A binder for this site on Prp, a ribosomal processing cysteine protease from Lactobacillales, has to cope with charged and greasy side chains at close quarters. On the target's helical surface, Ala81, Ile85 and Leu92 lie among acids such as Asp84 and Glu88. Nearby, a strand supplies Glu8, and a loop lines up Asp11, Lys12, His13 and Phe14. Burying any of those charges costs water that the binder must somehow replace.

The target sequence: MIKVQFKENQDKHFVSMEISGHAMAGDYGEDVVCAGVSALSIALVNNLERMAGIQALVESDPEAGYLYVELPRELTAEQRALVDILFEQCQLALKEDIASNYPDYVQYVQG

The starting binder, a 113-residue nanobody: EVQLVESGGGVVQPGGSLRLSCVASRIPFRLATMAWYRQTPGNQRDWLATIRALGTTYYADSVKGRFTVSRDNAKNTVYLQMNSLRPEDTALYYCRDEIYDYWGQGTLVTVSS

The predicted pose of the binder on its target:
Amino acid sequence: MIKVQFKENQDKHFVSMEISGHAMAGDYGEDVVCAGVSALSIALVNNLERMAGIQALVESDPEAGYLYVELPRELTAEQRALVDILFEQCQLALKEDIASNYPDYVQYVQG
Amino acid sequence: EVQLVESGGGVVQPGGSLRLSCVASRIPFRLATMAWYRQTPGNQRDWLATIRALGTTYYADSVKGRFTVSRDNAKNTVYLQMNSLRPEDTALYYCRDEIYDYWGQGTLVTVSS
């Protein structure tokens, strides 16, 4: 079971994303869903740098199927605007486009 | 200059409804995270609801189920639909751009029999 969780601060700005249990193992359907989650997650990390010039703190353990992405505490208003959109689009894709269609494989954890 | 202008406040009886509007100018509204707050005299502003650029919403427990935040990007406007109003909802209501920290002047809501 892949678990996806986003964390937000008091002002409802994104702080972090955590994904666990997405190791490629099991049947073909699980492998396809894991690949989708990985693609969205990797794109988020890369687009933080490409679009906002942000290097997030990234902790990963591919064998345990773990990824953690944490934003810097201090961002300019322009960086925060880009980051919040990048995180929201990733959150919506994981929650609405993957987890809702594959509930046996992915659980969206409300943060 | 950036302006947030709230409207729609007024006097309403308990159990009634009001719809507040906040028109934003000179901001990239499609990218904005907008929120509603309220304030009673002598107290800090209380957060009520937030709506993100892509439409994700959040609500304070005190208003969840009674208030609905929405946005119309074509009109640069954020709304607060307030239903089942109570005397304790009496306050000055503000909209805010959460990223750039701009505030409107507020619109007064009075819930009184």
């Amino acid at each position: 079971m892949i678990k996806v969780q986003f964390k937000e601060n008091q002002d409802k700005h994104f702080v972090s994303m955590e994904i666990s249990g997405h190791a490629m193992a099991g049947d073909y359907g699980e492998d396809v869903v894991c690949a989708g989650v990985s693609a969205l997650s990797i794109a988020l990390v890369n687009n933080l740098e490409r679009m906002a010039g942000i290097q997030a703190l990234v902790e990963s353990d591919p064998e345990a199927g773990y990824l953690y992405v944490e934003l810097p505490r201090e961002l300019t208003a322009e960086q925060r605007a880009l980051v919040d959109i990048l995180f929201e689009q990733c959150q919506l894709a994981l929650k609405e486009d993957i987890a809702s269609n594959y509930p046996d494989y992915v659980q969206y954890v409300q943060g | 200059e950036v302006q947030l202008v709230e409207s729609g406040g007024g006097v309403v009886q308990p159990g009634g409804s009001l719809r507040l509007s906040c028109v934003a100018s000179r901001i990239p509204f499609r990218l904005a995270t907008m929120a509603w707050y309220r304030q009673t005299p002598g107290n800090q502003r209380d957060w009520l609801a937030t709506i993100r650029a892509l439409g994700t919403t959040y609500y304070a427990d005190s208003v969840k189920g009674r208030f609905t935040v929405s946005r119309d990007n074509a009109k640069n406007t954020v709304y607060l639909q307030m239903n089942s109003l109570r005397p304790e909802d009496t306050a000055l209501y503000y909209c805010r751009d959460e990223i750039y920290d701009y505030w409107g002047q507020g619109t007064l809501v009075t819930v009184s029999s």

Residues are numbered sequentially along each chain, not by an antibody scheme. Every structure and effect on binding here was computed, so each is an informed guess and none a measurement. A script chose the substitutions, and each mutant was compared with the template, meaning the best design up to that point.

The first mutant was Leu54Ser, in CDR2. The leucine lay against the target's Glu88, Gln89 and Leu92, and its backbone hydrogen-bonded to Glu88. With serine in place, the binder was predicted to hold far more loosely. Serine made a hydrogen bond to Glu88, but the packing vanished, as did the backbone bonds from the binder's Gly55 and Thr56 to that glutamate. The leucine probably helped seat the whole loop.

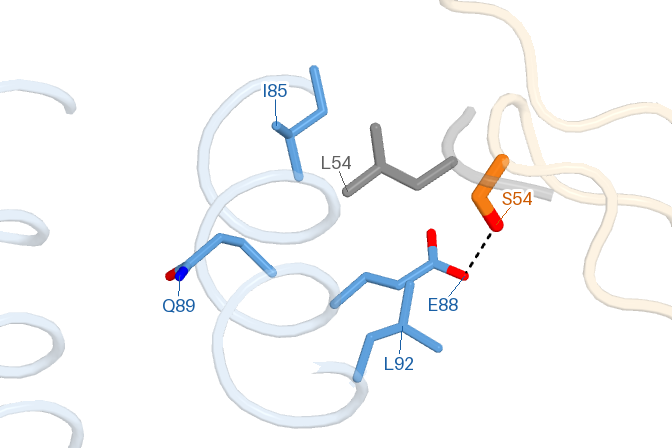
Leu54Ser beside the target's Ile85, Glu88, Gln89 and Leu92, with the old side chain gray, the new one orange and target residues blue. These views use one predicted model apiece and draw its polar contacts as dashes; only those that persist from model to model count as bonds in the text.

Thr33Gln/Gly55Arg changed two loops at once. Thr33, in CDR1, had no lasting contact, while Gly55, in CDR2, bonded through its backbone to the target's Glu88. The computed verdict was a gain, and this mutant became the template. Gln33 hydrogen-bonded to the backbone of the target's Asp11 and Lys12, Arg55 kept the existing backbone bond, and the binder's Glu98 no longer sat close to the like-charged Asp11. Glutamine's longer reach is an appealing explanation, though neither substitution was tested alone.

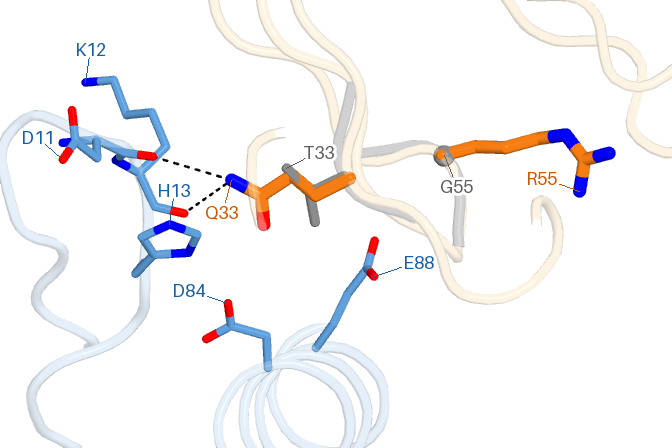
Thr33Gln/Gly55Arg with the target's Asp11, Lys12, His13, Asp84 and Glu88.

Thr56Gly/Tyr58Gln altered CDR2. Thr56 touched the target's Glu88 and bonded to it through both backbone and side chain; Tyr58 bonded to Glu8 and rested against Glu8 and Lys12. Predicted affinity was reduced. Gly56 kept only the backbone bond and Gln58 only the bond to Glu8. The binder's Ala53 gained a backbone bond to Glu88, but this apparently could not repay the contacts lost across the two positions.

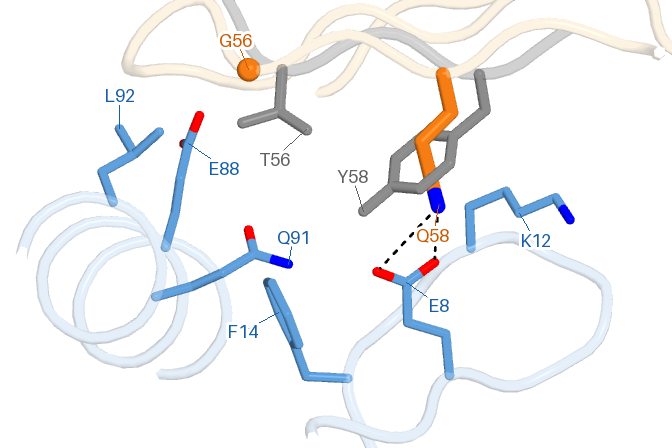
Thr56Gly/Tyr58Gln with the target's Glu8, Lys12, Glu88 and Leu92.

In CDR3, Glu98Gln replaced a residue whose backbone hydrogen-bonded to the target's His13. The modelled interface came out better than the template's, and the substitution was carried forward. Gln98 kept that bond and added one to the backbone of the target's Asp11. An amide can donate a hydrogen bond where a carboxylate cannot, and it brings no negative charge toward the aspartate, which plausibly explains the gain.

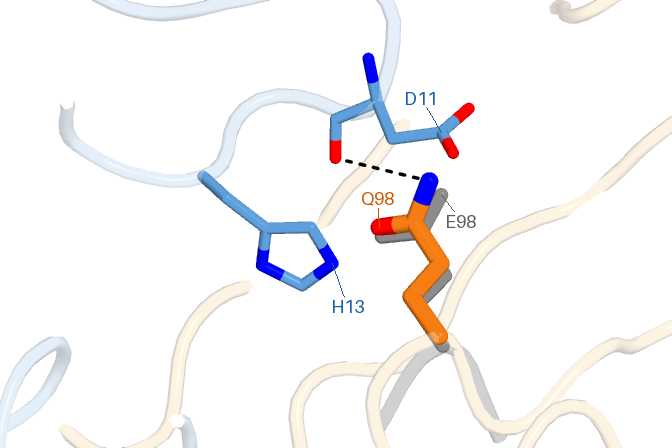
Glu98Gln with the target's Asp11 and His13.

Gln33Tyr exchanged the glutamine that bonded to the backbone of the target's Asp11 and Lys12. It rendered the binder much less sticky in the prediction. Tyrosine kept the Lys12 bond and leaned on Lys12 and His13, and the binder's Ala53 gained a backbone bond to Glu88. However, the Asp11 bond went, and the binder's Thr50 came away from Lys12. The rigid ring seemed a poor fit for this polar loop.

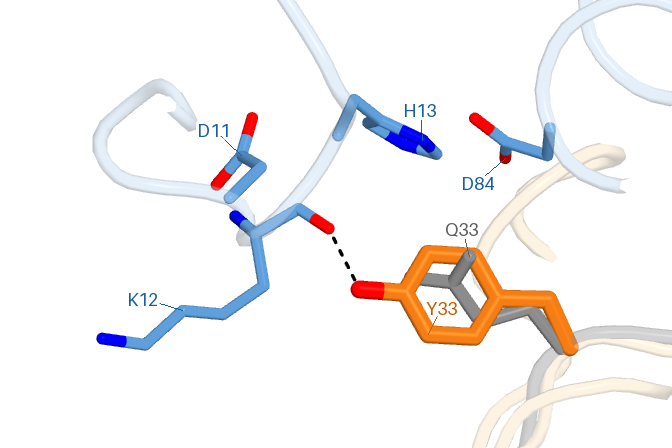
Gln33Tyr with the target's Asp11, Lys12, His13 and Asp84.

Leu31Phe/Leu54Trp put aromatics in place of two leucines, the first touching the target's Ile85 and the second Glu88, Gln89 and Leu92. All told, this mutant was expected to bind far more weakly. Phe31 still met Ile85, while Trp54 lay on Ile85 and Glu88, abandoning Gln89, Leu92 and its backbone bond. The binder's Ala53 lost touch with Ile85, and Thr56 lost its packing and backbone bond to Glu88. Extra bulk may have dislodged CDR2, but the blame could not be assigned to either ring.

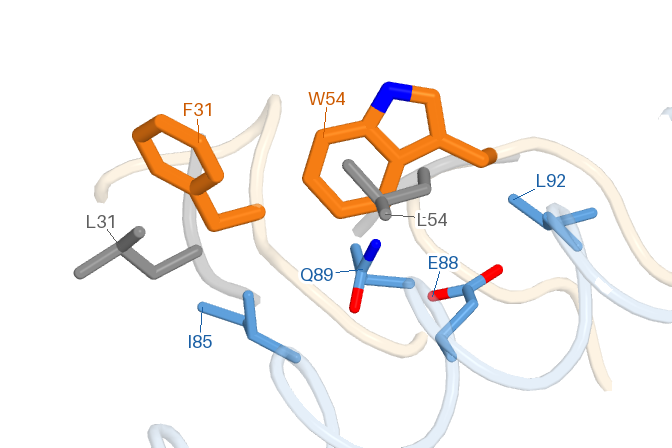
Leu31Phe/Leu54Trp with the target's Ile85, Glu88, Gln89 and Leu92.

Tyr100Asn swapped out a CDR3 ring that rested on the target's Ala77. With asparagine there, the binder was predicted to hold about as before, so the template stayed. Asn100 only grazed Ala77, suggesting that this contact was worth little.

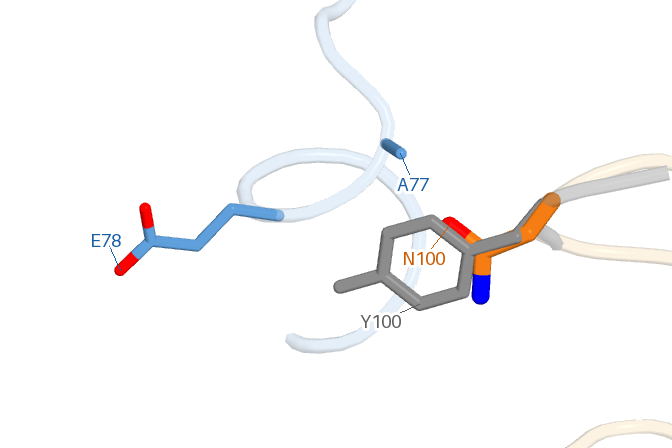
Tyr100Asn with the target's Ala77 and Glu78.

Tyr100Phe removed just the hydroxyl from that same ring on the target's Ala77. The computed verdict was neutral, and tyrosine was retained. Phenylalanine sat on Ala77 as well. Together, the two mutants implied that neither hydroxyl nor ring mattered much.

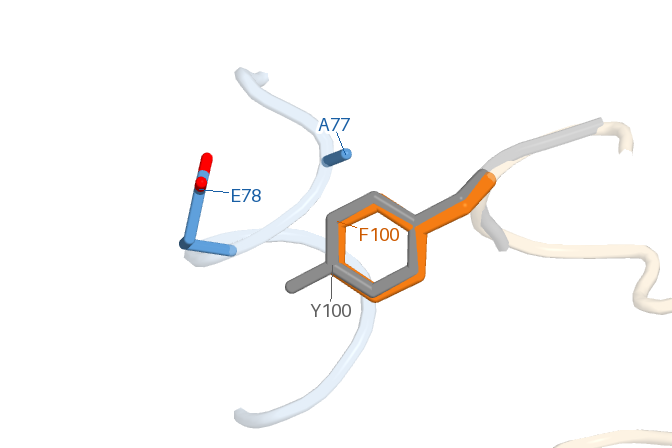
Tyr100Phe with the target's Ala77 and Glu78.

Leu54Asn returned to the leucine lying on the target's Glu88, Gln89 and Leu92. Predicted affinity fell steeply. The complex could not be placed with confidence, so no new contacts could be trusted. Asparagine is roughly leucine's size but polar, which suggested, alongside serine, that this spot needed a hydrophobic surface.

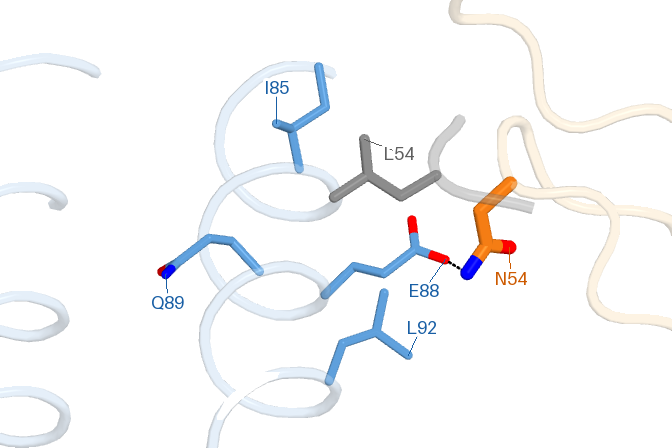
Leu54Asn with the target's Ile85, Glu88, Gln89 and Leu92.

Gln33Asn/Leu54Asp shortened the side chain bonded to the backbone of the target's Asp11 and Lys12, and put an acid in place of the leucine on Glu88, Gln89 and Leu92. The modelled interface was far worse than the template's. The binder docked differently, with Asn33 brushing the target's Glu18 and Asp54 finding no stable partner. Repulsion from Glu88 and shorter reach at position 33 could each have contributed.

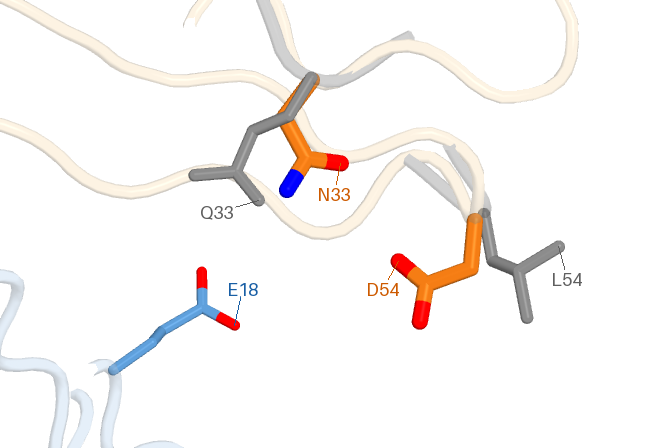
Gln33Asn/Leu54Asp near the target's Glu18, with the old binder laid onto the new pose.

Tyr58Arg replaced the tyrosine that bonded to the target's Glu8 and lay against Glu8 and Lys12. This made the binder stickier in the prediction, and the mutant became the template. Arg58 formed a salt bridge with Glu8, which apparently outweighed its nearness to the positive Lys12. Elsewhere on the binder, Gln33 gained a hydrogen bond to the target's His13, Ala53 gained a backbone bond to Glu88, and Thr56 reached Leu92.

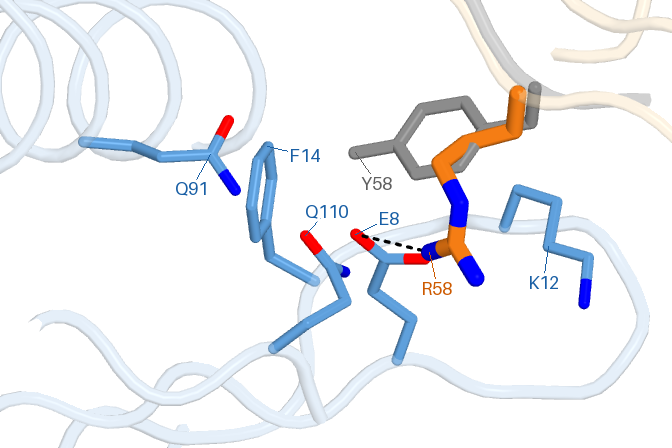
Tyr58Arg with the target's Glu8, Lys12 and Phe14.

Ile99Asn changed a CDR3 residue nestled against the target's Ala77, Arg80 and Ala81. On balance, the mutant was expected to bind no differently, and it was not adopted. Asn99 made only glancing contact with those three and with His13 and Asp84. As at position 100, close packing here seemed to count for little.

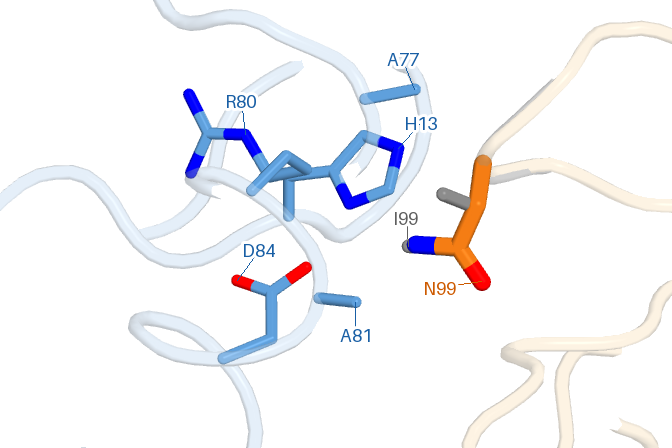
Ile99Asn with the target's His13, Ala77, Arg80, Ala81 and Asp84.

Gln33Leu took away an amide that now bonded to the target's His13 as well as the backbone of Asp11 and Lys12. With leucine installed, the binder was predicted to hold more loosely. Leu33 merely skimmed those residues and Asp84. The binder's Ile99 also left the target's Arg80, and Arg58 was no longer close to Lys12. A hydrocarbon side chain cannot hydrogen-bond, which supported the idea that glutamine's reach and polar tip suited this loop.

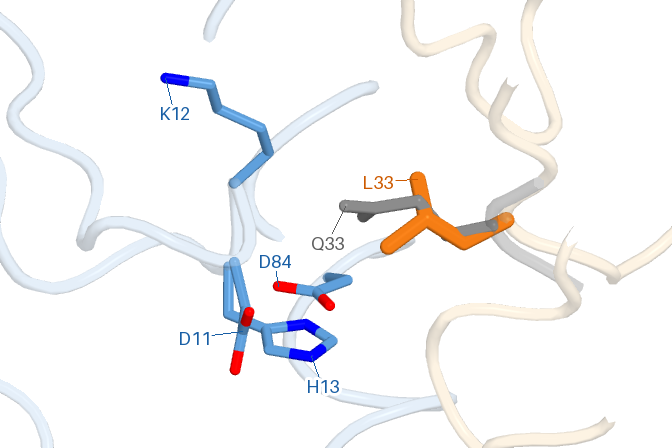
Gln33Leu with the target's Asp11, Lys12, His13 and Asp84.

Thr50Glu placed an acid where a CDR2 threonine lay against the target's Lys12. The computed verdict was a heavy loss. Despite their opposite charges, Glu50 hardly touched the lysine and formed no salt bridge. The binder's Gln33 also gave up all its bonds to Asp11, Lys12 and His13, turning to the target's Asp84 instead. The longer, charged side chain probably disrupted that neighboring network.

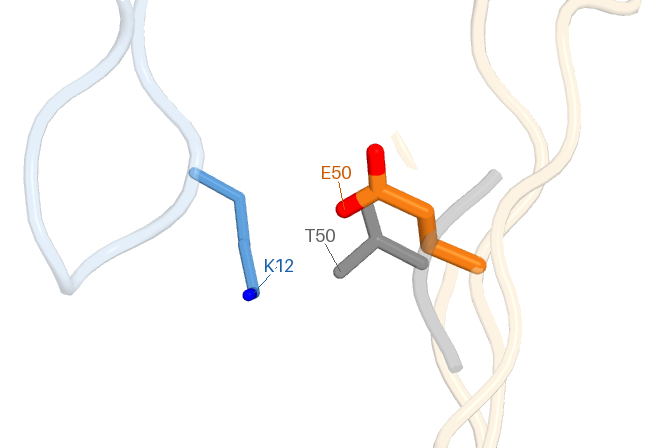
Thr50Glu with the target's Lys12.

Leu54Ile/Gln98Trp replaced the leucine on the target's Glu88, Gln89 and Leu92 with its isomer, and the glutamine bonded to Asp11 and His13 with an aromatic. Predicted affinity dropped sharply. Ile54 reproduced leucine's contacts, whereas Trp98 rested on Asp11 and His13 without either hydrogen bond. The binder's Gln33 lost its bond to His13, and Ile99 left Arg80. These changes pointed toward tryptophan, but without single mutants isoleucine could not be cleared.

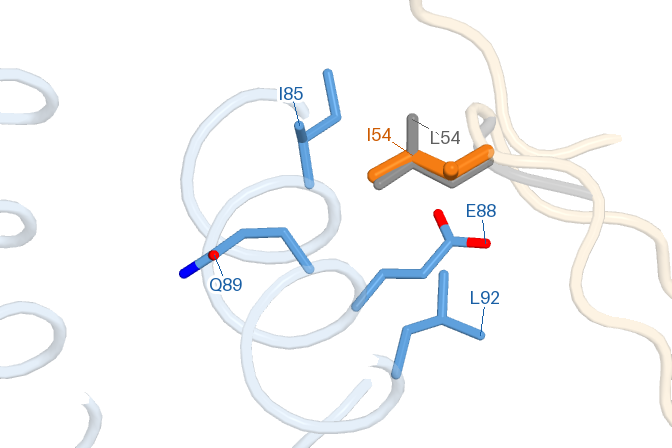
The Leu54Ile half of Leu54Ile/Gln98Trp, with the target's Ile85, Glu88, Gln89 and Leu92.

Arg58Lys traded one base for another at the salt bridge to the target's Glu8, close to Lys12. The modelled interface was about equal to the template's, so arginine stayed. Lys58 kept the bridge and lay along Lys12, though the binder's Gln33 lost its bond to His13. Positive charge seemed to matter more than which side chain delivered it.

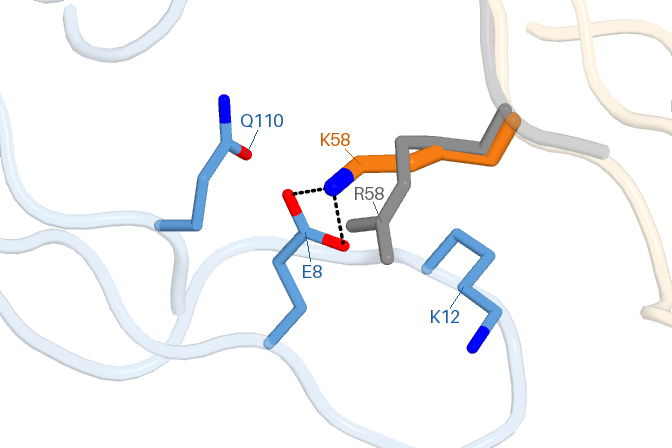
Arg58Lys with the target's Glu8, Lys12 and Gln110.

Arg52Tyr replaced a CDR2 arginine that salt-bridged the target's Glu8, bonded to the Lys12 backbone and lay against Phe14 and Glu88. It left the binder less sticky in the prediction. Tyrosine preserved the backbone bond and packing and added contact with Lys12, but offered Glu8 only a neutral hydrogen bond. The binder's Gln33 lost its bond to His13, Thr56 left Leu92, and Arg58 was no longer close to Lys12. Losing the charge pair was the likeliest cost.

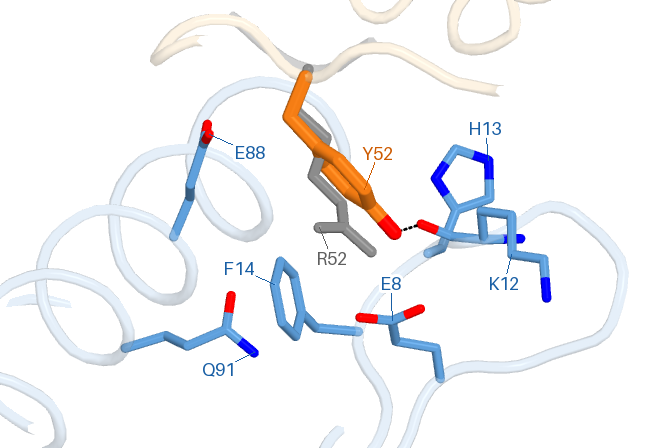
Arg52Tyr with the target's Glu8, Lys12, Phe14 and Glu88.

The best design overall was therefore Thr33Gln/Gly55Arg/Tyr58Arg/Glu98Gln. It had a confidently modelled interface and was predicted to bind far better than the starting nanobody.

Its sequence: EVQLVESGGGVVQPGGSLRLSCVASRIPFRLAQMAWYRQTPGNQRDWLATIRALRTTRYADSVKGRFTVSRDNAKNTVYLQMNSLRPEDTALYYCRDQIYDYWGQGTLVTVSS

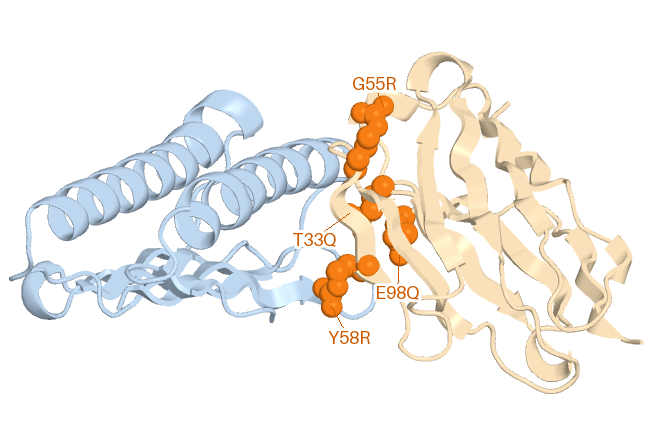
The final complex, with the target pale blue, the binder pale orange and the side chains that differ from the start as orange spheres.

On the target's helix, the predictions favored leucine at binder position 54, covering Glu88, Gln89 and Leu92, while the backbone of binder residues 53 to 56 and the Thr56 side chain hydrogen-bonded to Glu88. For the target's Glu8 they favored positive charge, with arginine at 52 and arginine or lysine at 58. Against the target's Asp11 to His13 loop they favored neutral hydrogen-bonding side chains with some reach, namely glutamine at 33 and 98, alongside the small Thr50. The binder's Leu31 on Ile85, Trp47 on Lys12 and Arg96 paired with Asp11 completed the interface, but their individual worth, like that of Arg55, was never isolated. Positions 99 and 100 tolerated the substitutions tried.

The things to avoid, by the same predictions, were small or polar residues at 54, acids at 50 or 98, tyrosine or leucine at 33, and tyrosine at 52. Tryptophan at 54 or 98 also looked risky, although each was seen only in a double mutant.